Interviewer: The target is a thiol-disulfide isomerase/thioredoxin from Actinomycetes, and the binder is a nanobody of 123 residues.

Target sequence: MTPRLQLMTREGCHLCEEAAATLAQLAAEAGLEPPESIDVDADPETQAEFGDRVPVVLLDGREHSYFAVDVPRLRRDLG

Starting design: QVQLVESGGGLAQAGGSLRLSCAASGRTSSIITMAWFRQPPGKEREFVAAGSWRGDGAYYADSVKGRFTISRDNAKNTVYLQMNSLKPEDTAVYYCAASSRPGSDYISDYDYWGQGTQVTVSS

Structure prediction before any mutation:
């Protein structure tokens, strides 16, 4: 079972840590499973697709935003 | 409000380089994403590159990846587009754009725009 929210992330990425905290808060507010963190460097295809843009937020398997969490839009989409 | 002013356009030969600058002023602390778009003659405006205002992230259209680099000078509130290995098809008016939203390659997601700077690449 895949959580609705996923975060493409990289070790040592400060903005990724900020995005993870924000996303966890939003998941809790919406009553969702905690977001899944995916290390882009663990898989060459994932690194090629997302690695230049981390943090990347996915909602229901679809890219929602990159560089940051789009908080107002994500709240609307989760509500 | 944010104001954006582009500079650095001009004439280049194929294979050459240019660096575009985009100076931001006003409430720049609200910016999350800076981007470059371009409008080739007779065509619609198209995405070129996006960069994170607060971090190192960057994203490029396939047609410019490996040749163009977006960068930033925080002290000057300025974003750059380094364009190398220029081709005649890079000829366009280049626009700087900014958003208080996370990165996107869609025109409608950008709130602030410069007036544009012409780049012409001769063969």
């Amino acid at each position: 079972m895949t959580p609705r929210l996923q975060l493409m992330t990289r070790e040592g990425c400060h903005l990724c840590e900020e995005a993870a905290a924000t996303l966890a808060q939003l998941a809790a507010e919406a009553g969702l499973e905690p977001p899944e963190s995916i290390d882009v460097d663990a898989d060459p295809e994932t690194q090629a697709e997302f690695g230049d843009r981390v943090p990347v937020v996915l909602l229901d398997g679809r890219e929602h935003s990159y560089f940051a969490v789009d908080v107002p839009r994500l709240r609307r989409d989760l509500g | 409000q944010v104001q954006l002013v582009e500079s650095g356009g001009g004439l280049a030969q194929a294979g050459g380089s240019l660096r575009l600058s985009c100076a931001a002023s006003g409430r720049t602390s609200s910016i999350i994403t800076m981007a470059w778009f371009r409008q080739p003659p007779g065509k619609e405006r198209e995405f070129v590159a996006a960069g994170s205002w607060r971090g190192d992230g960057a994203y490029y259209a396939d047609s410019v990846k490996g040749r163009f680099t977006i960068s930033r000078d925080n002290a000057k509130n300025t974003v750059y587009l380094q364009m190398n290995s220029l081709k005649p098809e890079d000829t366009a008016v280049y626009y700087c754009a900014a958003s208080s939203r996370p990165g996107s390659d869609y025109i409608s997601d950008y709130d602030y725009w410069g007036q544009g700077t012409q780049v012409t690449v001769s063969s």

How does this design sit on the target?

Designer: Every structure and outcome here is predicted, and nothing is measured. Numbering runs sequentially along each chain and follows no antibody scheme.

The binder's T33 in CDR1 and S52 in CDR2 rest against target F67. Also in CDR2, R54 lies on target L15 and forms a salt bridge with target E18, A58 shares a backbone hydrogen bond with target D52, and Y59 leans on target R53 and Y66.

In CDR3, R101 pairs with target D70 but sits near the similarly charged target R73. The binder's P102 covers target S65, A68 and D70, while its G103 and S104 make backbone hydrogen bonds to target Y66. Each mutant is compared with its parent, the best design so far.

Interviewer: Tell me if G51L/P102L compromises binding.

Designer: Yes, predicted binding is compromised. In the parent, G51 grazes target F67 and P102 fits against target S65, A68 and D70. The mutant has no reliable pose. Two leucines may be too bulky, but their effects can't be separated, and the parent stays.

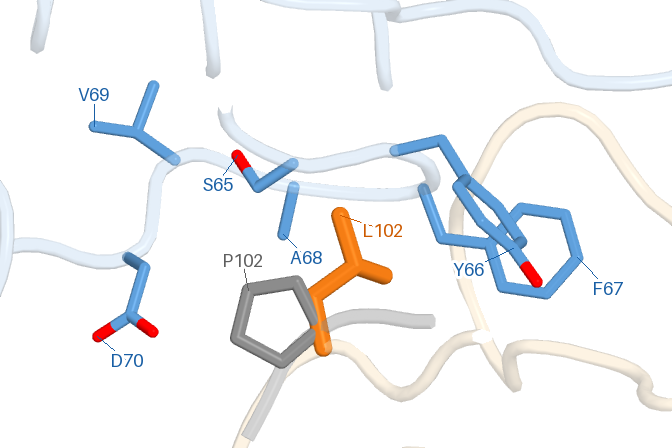
P102L is laid onto the parent's pose beside target S65 to D70, with the old side chain gray, the new one orange and target residues blue. In every panel, a dashed line is a polar contact in that particular model; some don't hold up in repeat predictions, and the text doesn't count them.

Interviewer: Does A58R/G103V improve affinity for the target?

Designer: No, predicted affinity drops. Binder A58 and G103 bond backbone to backbone with target D52 and Y66, respectively, and the mutant can't be placed with confidence. Larger side chains could disturb those bonds by crowding the site or reshaping the loops.

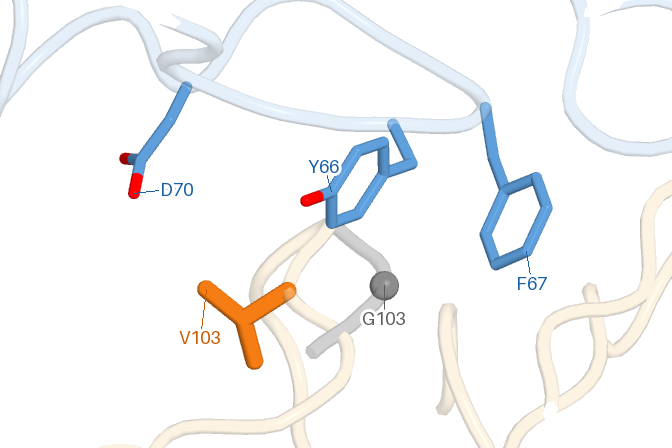
G103V is shown with target Y66, F67 and D70.

Interviewer: How does Y59D compare with the parent?

Designer: It outperforms the parent in predicted affinity and is carried forward. Aspartate keeps the tyrosine's contacts with target R53 and Y66 and adds a hydrogen bond to Y66. That bond plausibly explains the gain, and a negative charge may also suit the neighboring target arginine.

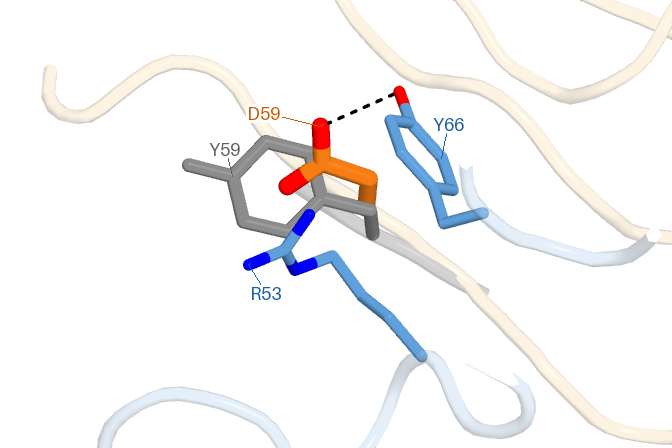
Y59D is shown with target R53 and Y66.

Interviewer: Does G51V/G57T weaken or strengthen the grip?

Designer: It weakens the modelled grip greatly. Both CDR2 glycines lightly touch target F67, and G57 also brushes target D52. No dependable pose emerges for the mutant. Valine and threonine branch close to the backbone, so they may demand room or a loop shape that isn't available.

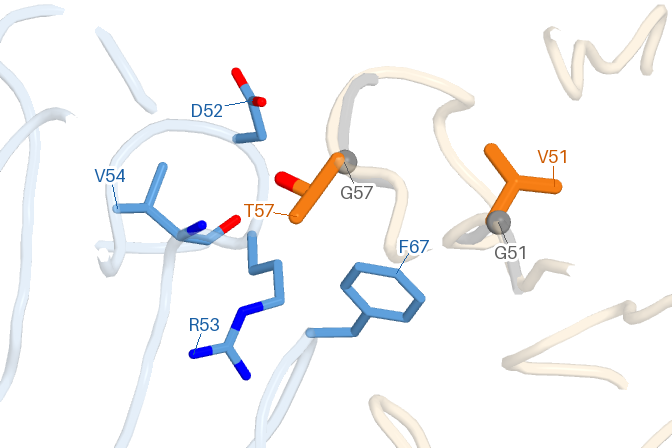
G51V/G57T is laid onto the parent's pose near target D52, R53, V54 and F67.

Interviewer: Tell me if G55N/G103D compromises binding.

Designer: Yes, predicted binding suffers badly. Binder G55 only skims target L15, whereas G103 bonds to the backbone of target Y66. That makes position 103 the likelier culprit, though with two replacements and no trustworthy pose this is an inference.

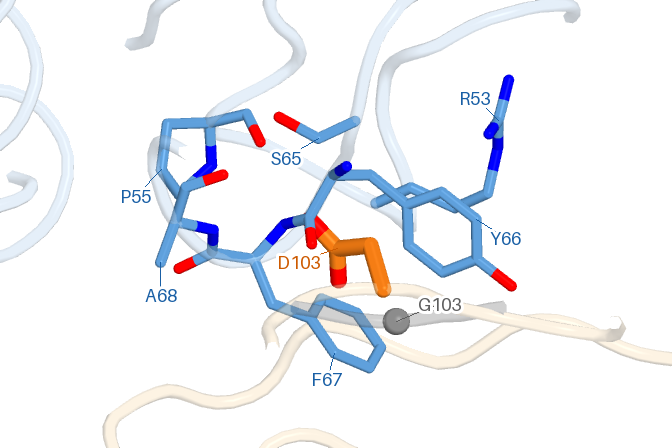
G103D is laid onto the parent's pose among target R53, P55 and S65 to A68.

Interviewer: Does R54F/S104M improve affinity?

Designer: No, computed affinity drops, and the mutant's placement is uncertain. Phenylalanine might still cover target L15, but it cannot reproduce the arginine's salt bridge with target E18. Methionine also adds bulk where binder S104 makes a backbone hydrogen bond to target Y66. Either could be responsible.

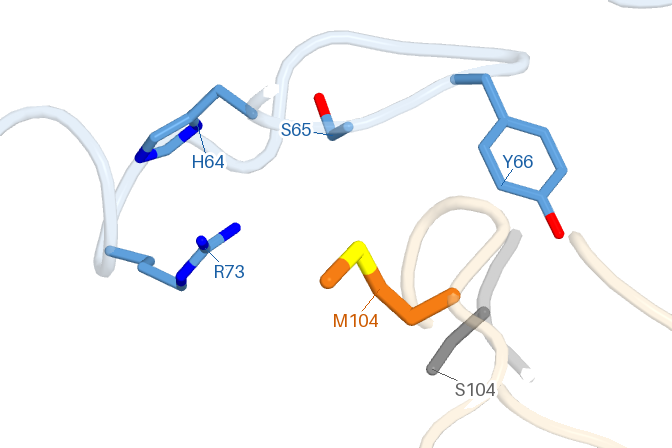
S104M is shown with target H64, S65, Y66 and R73.

Interviewer: How does D59E/S104D compare with the parent?

Designer: It falls far short in predicted affinity and has no convincing pose. Both original residues hydrogen-bond to target Y66. Glutamate keeps the charge at 59 but may overreach that bond, while aspartate at 104 brings another negative charge near the same tyrosine.

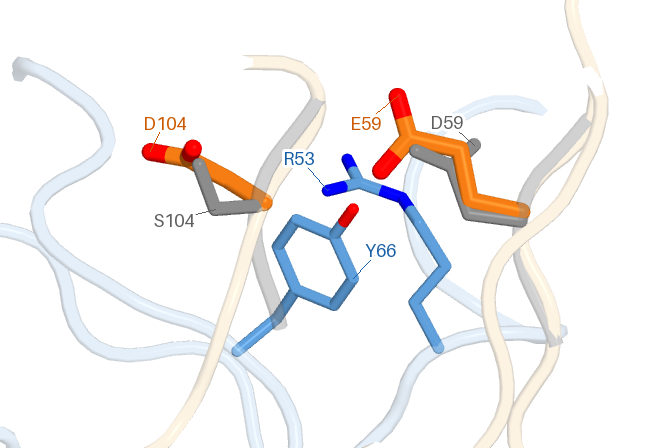
D59E/S104D is laid onto the parent's pose beside target R53 and Y66.

Interviewer: Does G103Q alone weaken or strengthen the grip?

Designer: It weakens the predicted grip sharply, and here the cause is isolated. The parent's glycine bonds to the backbone of target Y66, and with glutamine there is no reliable pose. Having no side chain probably lets glycine approach closely, or bend the loop in a way other residues resist.

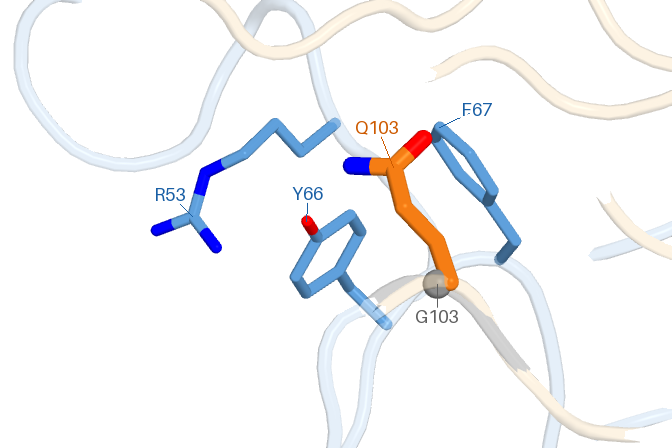
G103Q is laid onto the parent's pose near target R53, Y66 and F67.

Interviewer: Tell me if A58T/P102A compromises binding.

Designer: It doesn't; it strengthens predicted binding, and this mutant becomes the parent. Binder T58 keeps the backbone bond with target D52, while A102 stays against target A68 and D70 but leaves S65. Nearby, binder R101 now nestles against target D70 and P72, and binder D105 gains a hydrogen bond to target Y66. Removing the rigid proline may let CDR3 settle, although the threonine could contribute too.

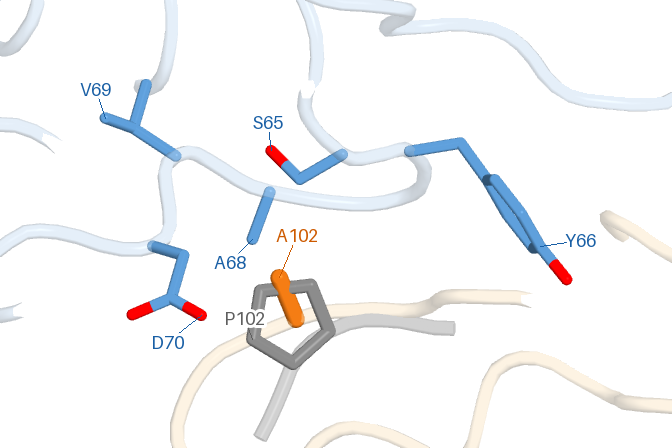
P102A is shown with target S65, Y66, A68, V69 and D70.

Interviewer: Does A50M/G103V improve affinity?

Designer: No, predicted affinity drops steeply, with no credible pose. In the parent, A50 sits against target Y66 and G103 bonds to that residue's backbone. Methionine may crowd the tyrosine, but losing the glycine could be enough by itself.

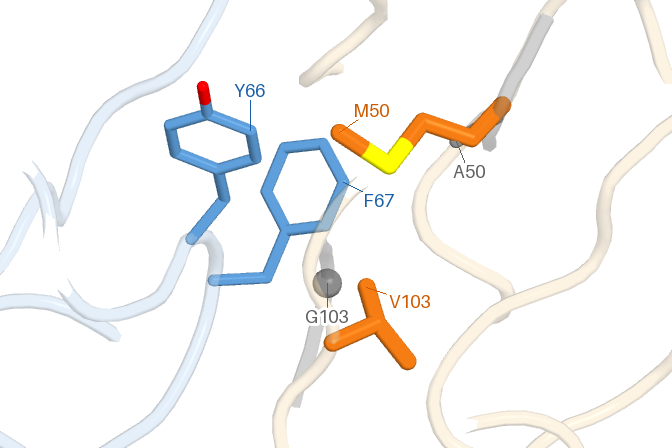
A50M/G103V is shown with target Y66 and F67.

Interviewer: How does D105N/D109Q compare with the parent?

Designer: It outperforms the parent in computed affinity, and both CDR3 replacements are kept. Asparagine at 105 preserves the hydrogen bond to target Y66. At 109, the aspartate lies close to the negative target D70, whereas glutamine rests against target R73 and hydrogen-bonds to it. Trading repulsion for a bond is a likely explanation, though neither replacement is tested alone.

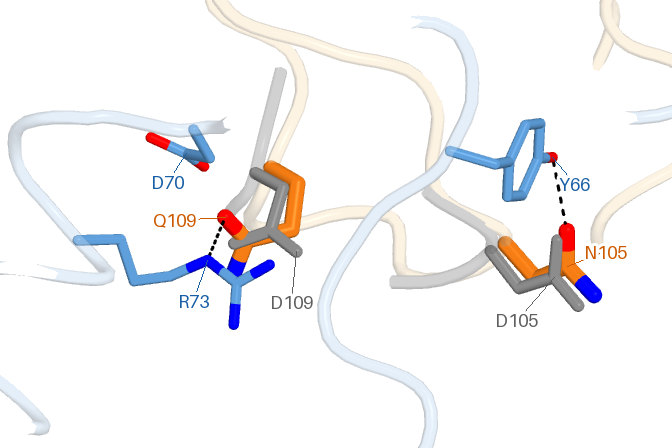
D105N/D109Q is shown with target Y66, D70 and R73.

Interviewer: Does R101T/N105M weaken or strengthen the grip?

Designer: It strengthens the modelled grip, giving a new parent. The contacts don't readily explain why. Binder T101 gives up the salt bridge to target D70 and only brushes target A68, V69, D70 and P72. Binder M105 loses the hydrogen bond to target Y66 and hardly meets it. Meanwhile binder Q109 gains a hydrogen bond to target D70, which may compensate in part, but stops resting on target R73.

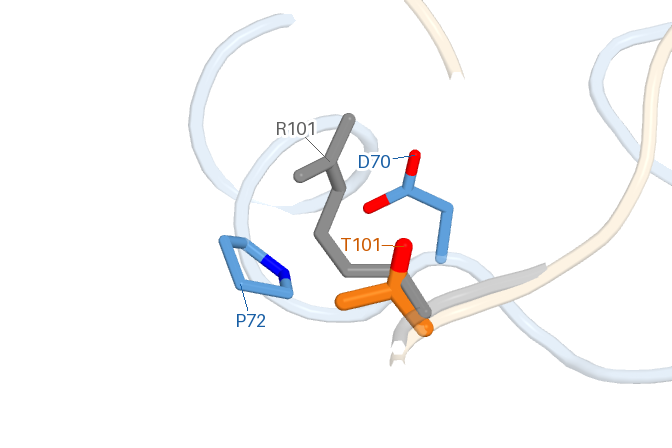
R101T is shown with target D70 and P72.

Interviewer: Tell me if S52V compromises binding.

Designer: Yes, predicted binding is compromised, so serine stays. Valine still contacts target F67, but binder R54 loses its salt bridge with target E18, while binder D59 gains one with target R53. The branched side chain may shift CDR2 into a poorer arrangement, even though valine looks a natural partner for an aromatic ring.

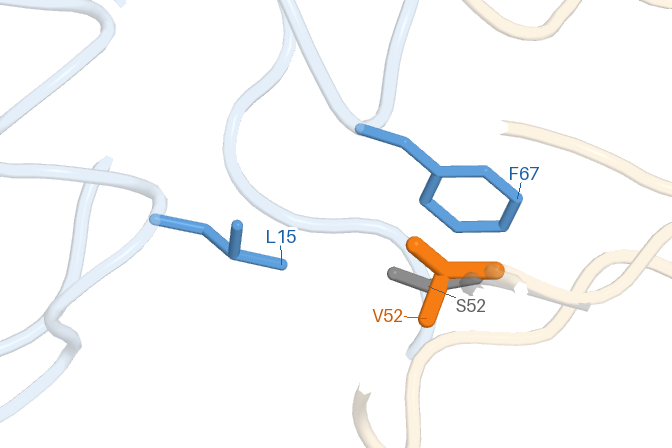
S52V is shown with target L15 and F67.

Interviewer: Does R54P/S104T improve affinity?

Designer: No, expected affinity falls a long way. Proline keeps contact with target L15 but loses the salt bridge to E18, and threonine loses the backbone bond to target Y66. Binder A50 also comes off that tyrosine, and binder Q109 loses its bond to target D70. Closer contact of binder T101 with target D70 and P72 apparently can't offset these losses.

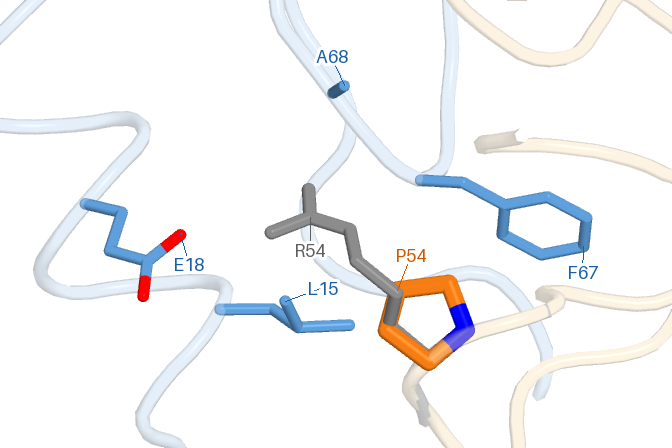
R54P is shown with target L15, E18, F67 and A68.

Interviewer: How does D59L/Q109N compare with the parent?

Designer: It falls far short in predicted affinity. Binder N109 still bonds to target D70. Leucine at 59 lies against target R53 and Y66, but its side chain cannot hydrogen-bond. Target Y66 also loses its contact with binder A50 and its bond with binder S104, and binder K65 ends up near the positive target R53. This points toward the loss of aspartate, without isolating it.

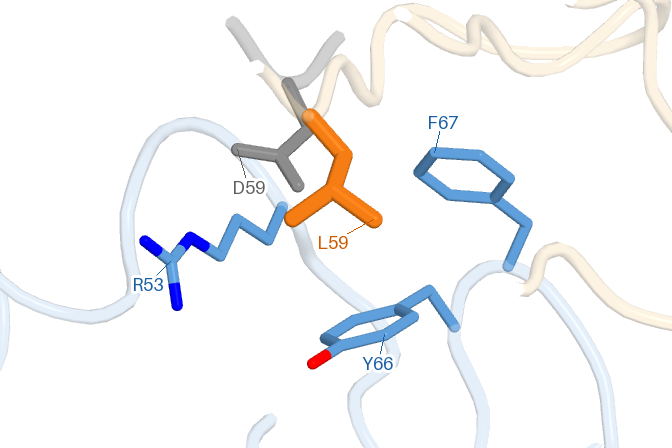
D59L is shown with target R53, Y66 and F67.

Interviewer: Does T58N/G103V weaken or strengthen the grip?

Designer: It weakens the computed grip severely. The parent uses these positions for backbone bonds to target D52 and Y66, and the mutant can't be positioned reliably. Since the missing glycine could account for that, it says little about asparagine at 58.

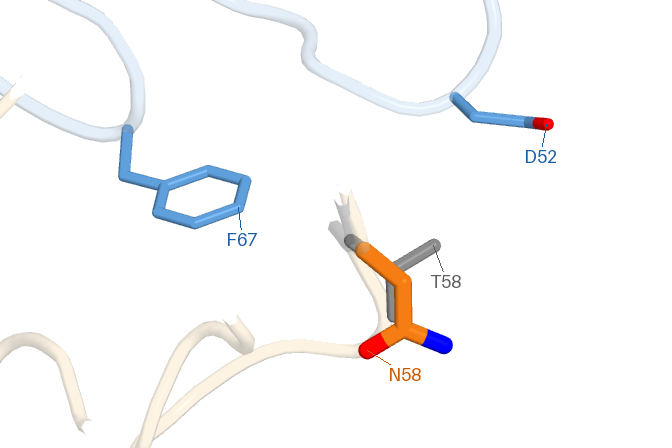
T58N is shown with target D52 and F67.

Interviewer: Tell me if R54L/G103R compromises binding.

Designer: Yes, predicted binding is much poorer, with no dependable pose. Leucine could suit target L15 but has no charge to offer target E18. Arginine at 103 puts a long side chain where the binder's backbone meets target Y66, so both loops may be disturbed.

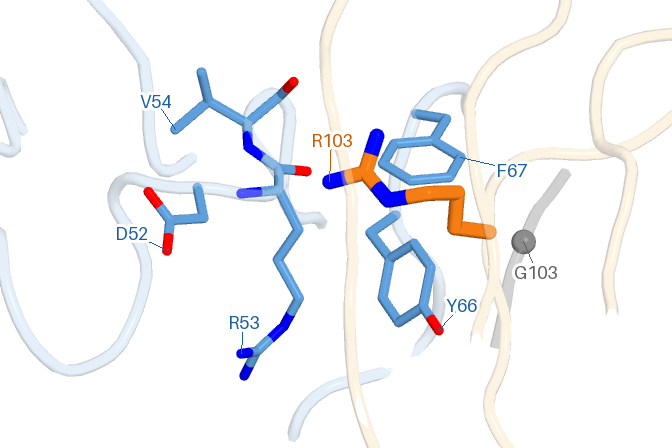
G103R is laid onto the parent's pose among target D52, R53, V54, Y66 and F67.

Interviewer: Does S52A/A102L improve affinity?

Designer: No, modelled affinity drops heavily and the pose is unresolved. Binder position 52 loses a hydroxyl beside target F67, and position 102 grows where alanine meets target A68 and D70. Both mutants with leucine at 102 fare poorly, suggesting limited room, though each carries a second replacement.

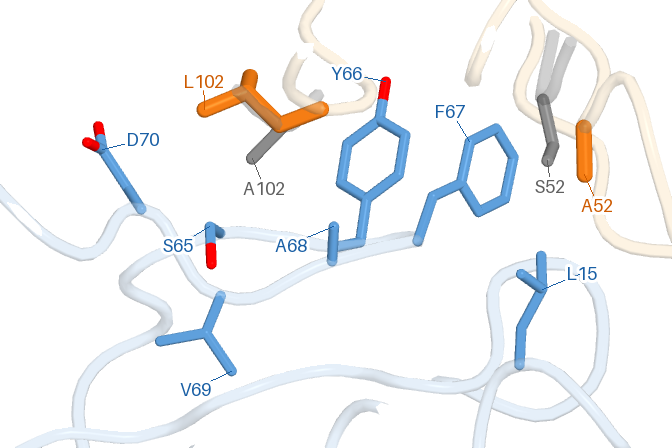
S52A/A102L is shown with target L15 and S65 to D70.

Interviewer: How does A102P/G103A compare with the parent?

Designer: It falls far short in predicted affinity and yields no reliable pose. Proline at 102 fits against target A68 and D70 in the starting design, so suspicion falls mainly on position 103. Even a methyl group may upset the backbone bond to target Y66, although restoring proline could add to the cost.

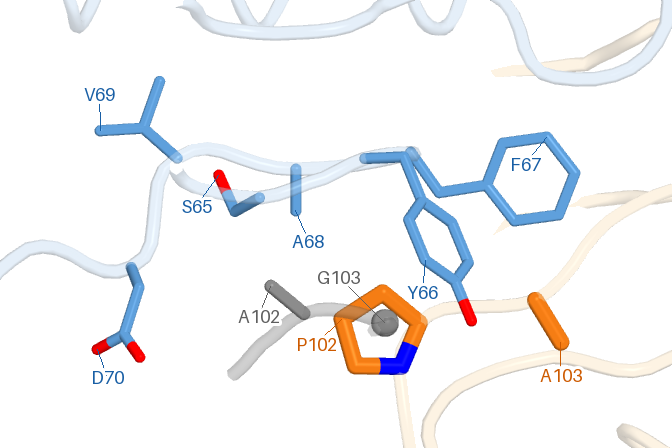
A102P/G103A is shown with target S65 to D70.

Interviewer: Which design is best overall?

Designer: It is the one carrying A58T/Y59D/R101T/P102A/D105M/D109Q. Its predicted binding is far better than the starting design's, and its interface is modelled with confidence.

Final design: QVQLVESGGGLAQAGGSLRLSCAASGRTSSIITMAWFRQPPGKEREFVAAGSWRGDGTDYADSVKGRFTISRDNAKNTVYLQMNSLKPEDTAVYYCAASSTAGSMYISQYDYWGQGTQVTVSS

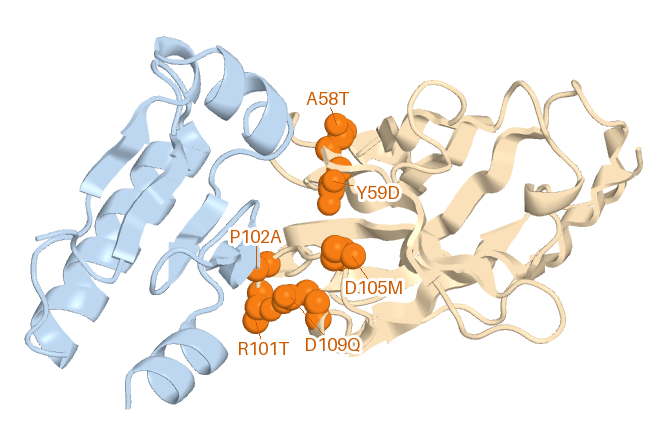
The whole final complex is shown with the target pale blue, the binder pale orange and side chains that differ from the start as orange spheres.

Interviewer: What does this target want from a binder?

Designer: The predictions favor a close fit around target Y66 and F67, made by small residues and backbone hydrogen bonds. On the binder, that means T33 and S52 against the phenylalanine, and A50, G103 and S104 at the tyrosine. Single replacements give the firmest evidence, supporting glycine at 103, serine over valine at 52, and aspartate at 59, where a short acidic side chain bonds to target Y66 beside target R53.

Around that center, they favor arginine at binder position 54 to reach both target L15 and E18, and a backbone bond from binder T58 to target D52. Near target D70, they favor a small residue at binder 102 and a neutral hydrogen-bonding one, glutamine, at 109. Binder T101 and M105 help as a pair, for reasons their light contacts leave unclear.

Above all, the predictions argue against replacing binder G103. More tentatively, because the evidence comes from paired replacements, they disfavor extra bulk at binder positions 50, 51, 57, 102 and 104, a longer or nonpolar substitute for D59, loss of the positive charge at 54, and an acidic side chain beside target D70.